# Fitting a nanobody to a Heligmosomoides polygyrus protein

The starting design is a 119-residue nanobody set against an anticodon-binding domain-containing protein from Heligmosomoides polygyrus.

Target sequence: MRPLVAPIKCSVLPISANERLNPIIDAVREELARYDLSYRVDDSAGSIGRRYARTDEIGIPFGVTVDFESEKEPWTVTLRHAESMEQIRLDLTELGSVVSALVSERMDWKTAQQKYPKFEAKSD

Starting nanobody: QVQLVESGGGLVQAGGSLRLSCGASGTIEPALYMGWYRQASGKQRELVASILRDGSTYYADSVKGRFTISRDNAKNTVYLQMNSLKPEDTAVYYCKAYLYVSGPLHAYWGQGTQVTVSS

All structures and outcomes here come from computer prediction, with no assay behind them. Residues are numbered sequentially along each chain, not by an antibody scheme.

All three binding loops (CDRs) meet a helical stretch of the target running from E19 to Y35. The nanobody also reaches target residues E73 and W75 in a loop, and T93 in another helix. Each variant is made from the current lead, the best design so far, and compared with it.

## 1. Y100S

Y100S is predicted to bind far more weakly than the starting design. In CDR3, Y100 hydrogen-bonds to target E31 and rests against target R34. Serine keeps a hydroxyl but probably lacks the reach for either job, and the nanobody can no longer be placed reliably.

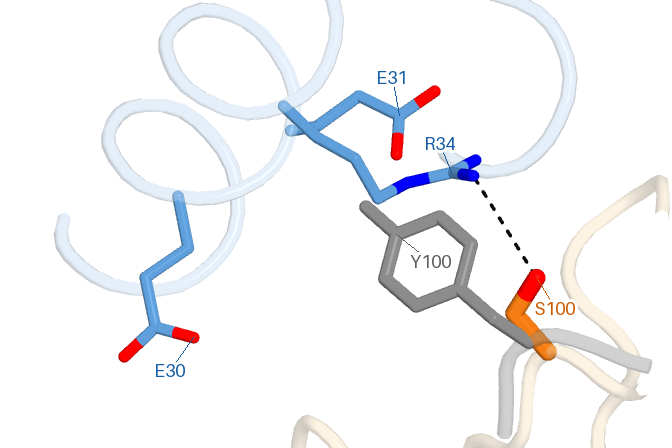
Y100S beside target E30, E31 and R34, with the old side chain gray, the new one orange and target residues blue. In every panel, a dashed line is a polar contact in that particular model; the text follows the consensus of the predictions, so the two can differ.

## 2. L32Y/Y98I

Together, L32Y and Y98I are computed to be strongly unfavorable. In the current lead, CDR1's L32 lies against target A27 and E30, while CDR3's Y98 touches target W75 and T93. The variant has no dependable bound structure, and either replacement could be responsible.

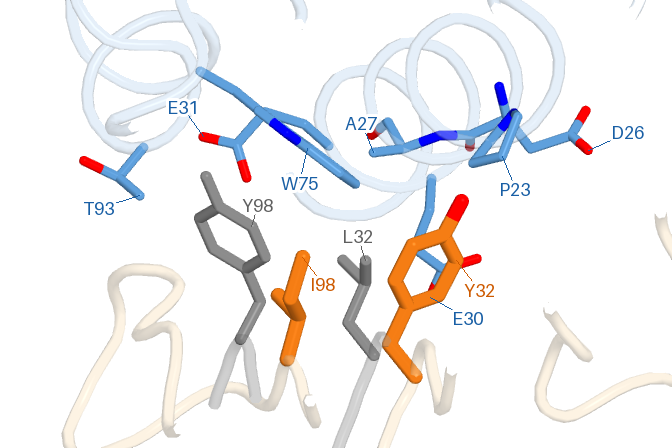
L32Y/Y98I among target residues including A27, E30, W75 and T93.

## 3. I28T/Y98L

I28T/Y98L is predicted to boost binding and becomes the current lead. Position 28 in CDR1 makes no lasting target contact before or after. Leucine at 98 keeps the contact with target W75 and gives up T93. A smaller hydrophobic side chain may fit better beside the tryptophan, although a contribution from I28T cannot be excluded.

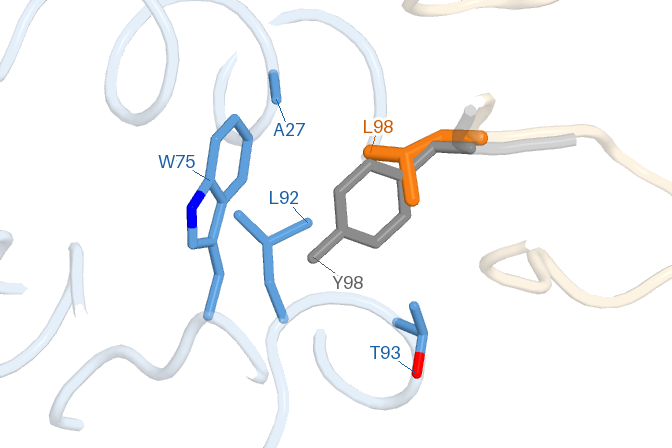
Y98L with target A27, W75, L92 and T93.

## 4. L32R/D54S

L32R/D54S is predicted to diminish binding sharply, leaving the nanobody's placement uncertain. D54 in CDR2 sits near target E30, so serine might be expected to ease charge repulsion. Arginine, however, puts a long, charged side chain where L32 covers target A27 and E30. Disrupted packing is plausible, but the two effects cannot be separated.

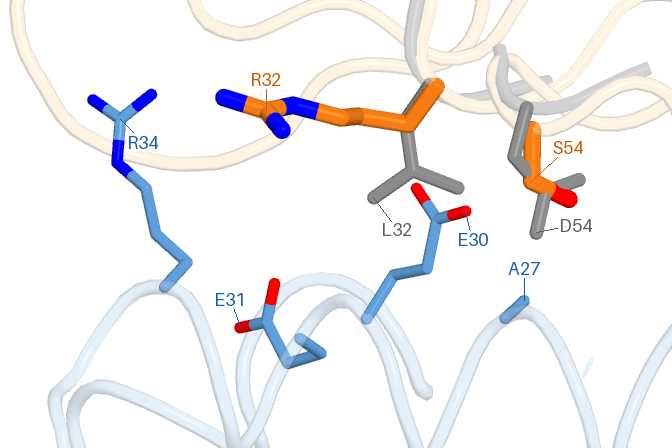
L32R/D54S near target A27, E30, E31 and R34.

## 5. L32I/Y33S

With L32I/Y33S, predicted binding is essentially unchanged, so the current lead stays. Isoleucine preserves the contacts with target A27 and E30, while serine only grazes target W75, which Y33 had leaned on. Elsewhere, nanobody Y37 gains packing against target E73, and nanobody R53 no longer sits near the similarly charged target R34. These changes may offset one another.

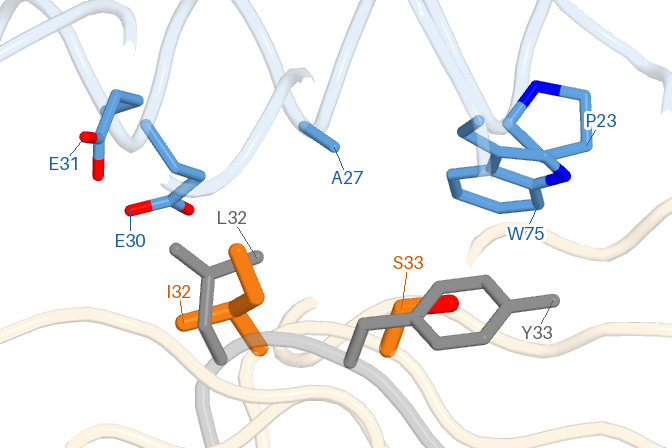
L32I/Y33S with target P23, A27, E30, E31 and W75.

## 6. K96F

K96F is computed to be highly unfavorable. K96 in CDR3 lies against target E73 and forms a salt bridge with it, whereas phenylalanine contacts target W75. In the framework, Y37 switches its hydrogen bond from E73 to W75, and R45 picks up a salt bridge to E73. This rearrangement apparently cannot substitute for the lysine.

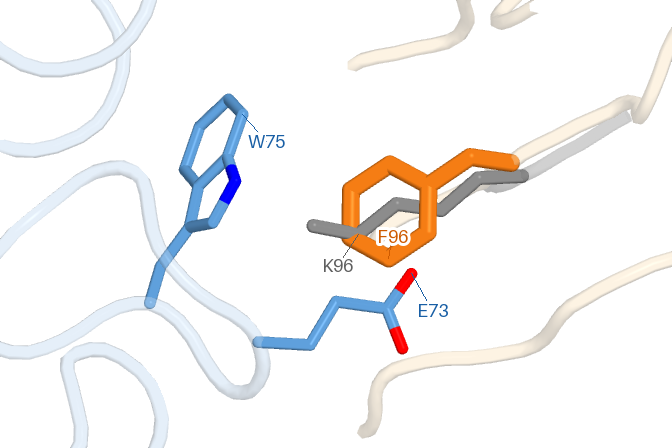
K96F beside target E73 and W75.

## 7. S56N

S56N is predicted to bind more tightly and is carried forward. S56 in CDR2 has no consistent partner, but asparagine hydrogen-bonds to target D26. Its longer side chain likely brings a donor within reach of the carboxylate.

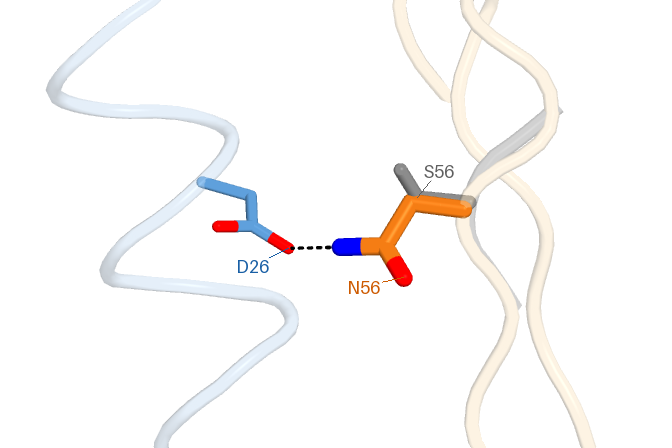
S56N next to target D26.

## 8. L52F/L105T

The pair L52F/L105T is predicted to diminish binding greatly. In the current lead, CDR2's L52 rests on target D26 and CDR3's L105 on target T93. One replacement adds bulk beside an acid and the other shortens a hydrophobic side chain, but without a trustworthy bound structure the cause stays open.

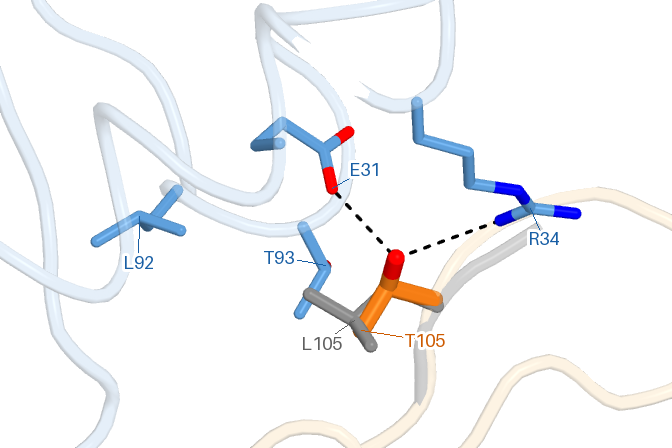
L105T with target E31, R34, L92 and T93.

## 9. Y33F/L52N

Y33F/L52N is computed to be favorable, and both replacements join the current lead. F33 retains the contact with target W75 and adds P23. N52 hydrogen-bonds to target D26, which leucine merely lay against, and nanobody Y37 gains packing on target E73. Both changes make chemical sense, a nonpolar ring beside proline and a donor beside an acid, though neither is tested alone.

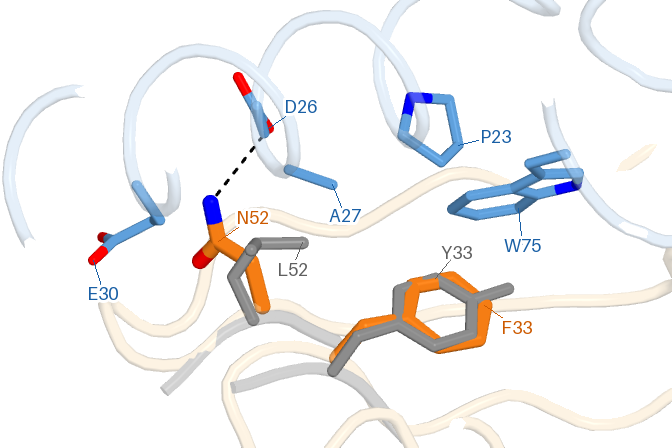
Y33F/L52N among target P23, D26, A27, E30 and W75.

## 10. L98G/L105I

A nanobody carrying L98G/L105I is predicted to bind much more weakly, and it finds no reliable position on the target. Glycine removes the side chain that meets target W75 and may loosen CDR3. Isoleucine changes the branching beside target T93, which could also contribute.

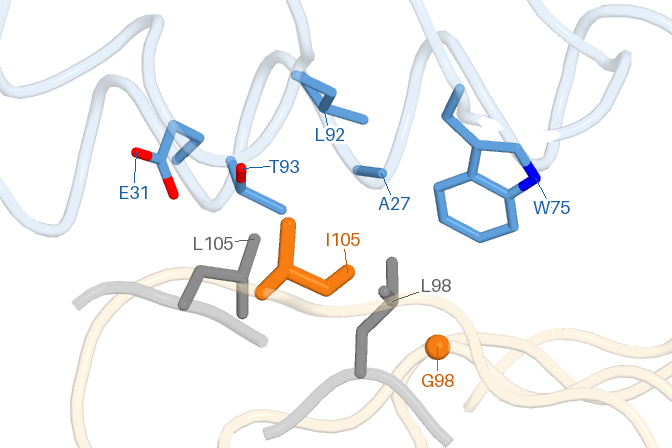
L98G/L105I with target A27, E31, W75, L92 and T93.

## 11. Y100R/L105T

Y100R/L105T is computed to be very unfavorable. Arginine still lies along target R34, but it brings two positive charges together and loses tyrosine's hydrogen bond to target E31. T105 now hydrogen-bonds to E31, in place of leucine's packing on target T93. That new bond seems too little compensation.

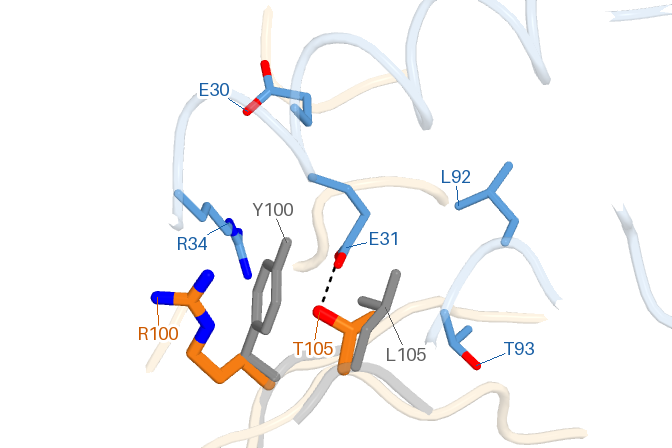
Y100R/L105T near target E30, E31, R34, L92 and T93.

## 12. L98W

On its own, L98W is predicted to diminish binding severely. Tryptophan keeps the contact with target W75 and adds L92 and T93, so the contacts do not explain the loss. The site may accommodate large rings poorly, which would fit the earlier gain when Y98L accompanied I28T.

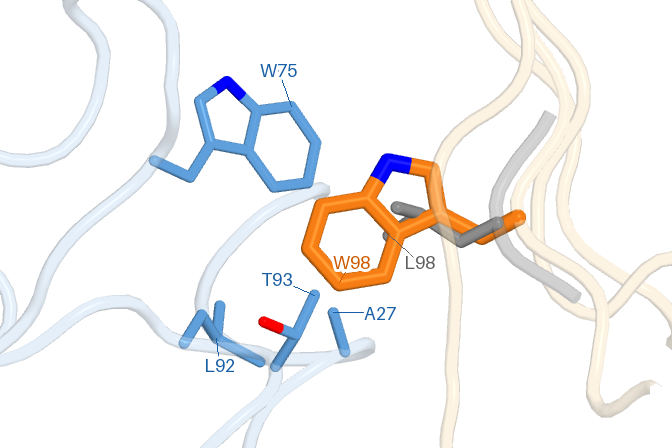
L98W beside target A27, W75, L92 and T93.

## 13. F33I/Y100R

F33I/Y100R is predicted to bind far more weakly. This time R100 forms a salt bridge with target E31, yet it remains close to the positive R34. I33 holds on to target W75 but loses P23.

The effects spread: nanobody Y37 leaves target E73 for W75, and nanobody Y58 loses target E19. Nanobody L32 gains contact with target E31, and N56 gains a hydrogen bond to target D26, one that is no longer steady in the current lead. Repulsion and lost packing may outweigh these additions.

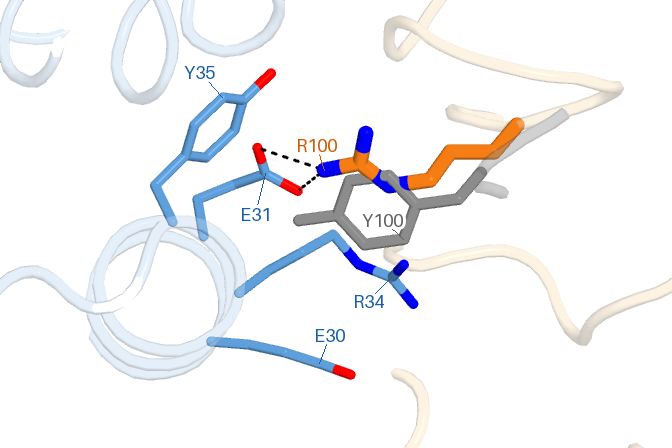
Y100R with target E30, E31, R34 and Y35.

## 14. L105F

L105F is computed to be unfavorable. Phenylalanine touches target E31 and L92 as well as T93, but nanobody Y37 and K96 both lose their packing on target E73. The larger ring may win local contacts at the expense of the fit elsewhere.

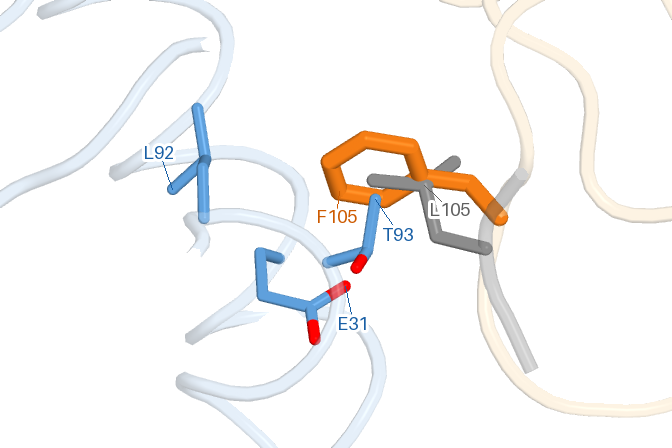
L105F beside target E31, L92 and T93.

## 15. K96N/Y100W

Combining K96N and Y100W is predicted to diminish binding. W100 preserves the hydrogen bond to target E31 and the contact with R34, and adds E30. Nanobody Y37 gains a hydrogen bond to target W75, and L105 reaches target E31. N96, however, has no stable partner. Losing the salt bridge to target E73 is a plausible cost, as with K96F, but the effect of Y100W alone is unknown.

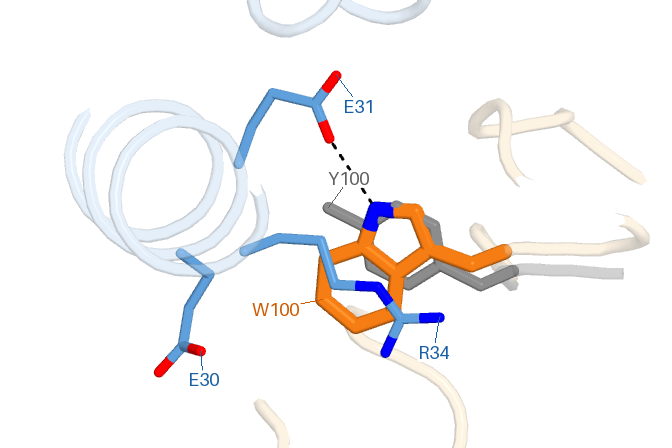
Y100W near target E30, E31 and R34.

## The resulting design and what the target wants

The best design is variant 9, carrying I28T/Y33F/L52N/S56N/Y98L. It is predicted to bind much more tightly than the start, with a confidently modelled interface.

Final nanobody: QVQLVESGGGLVQAGGSLRLSCGASGTTEPALFMGWYRQASGKQRELVASINRDGNTYYADSVKGRFTISRDNAKNTVYLQMNSLKPEDTAVYYCKALLYVSGPLHAYWGQGTQVTVSS

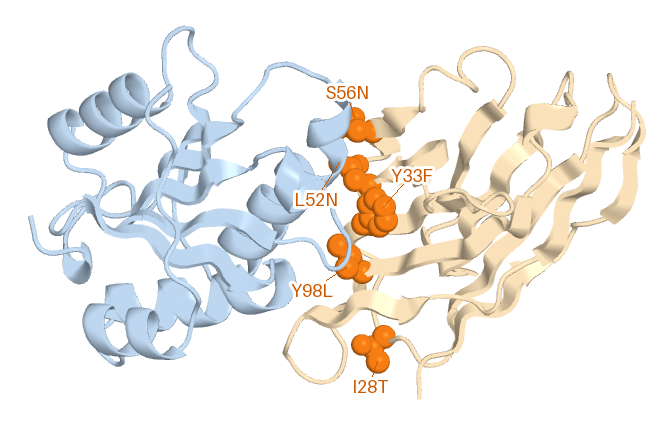
The whole final complex, with the target pale blue, the nanobody pale orange and side chains that differ from the start as orange spheres.

Along the target's E19 to Y35 stretch, the predictions favor a mix of packing and polar partners. Nanobody Y58 covers target E19, R20 and P23, while nanobody K64, R53 and E29 form salt bridges with target E19, E30 and R34, respectively. Position 32 appears to suit leucine or isoleucine, and tyrosine at 100 serves both target E31 and R34. Target D26 seems to prefer a neutral hydrogen-bond donor from CDR2, supplied first by N56 and in the final design by N52.

Around the target loop, the predictions favor lysine at 96 facing E73, supported by framework Y37 and W109. Target W75 is well served by phenylalanine at 33 and leucine at 98, and nearby T93 by leucine at 105.

The clearest replacements to avoid are serine at 100, phenylalanine at 96 or 105, and tryptophan at 98, each computed to be unfavorable alone. Arginine at 100 and tyrosine or arginine at 32 also look risky, though they appear only alongside other replacements. At 98 and 105 especially, the predictions favor a medium-sized hydrophobic side chain over a larger one that touches more of the target.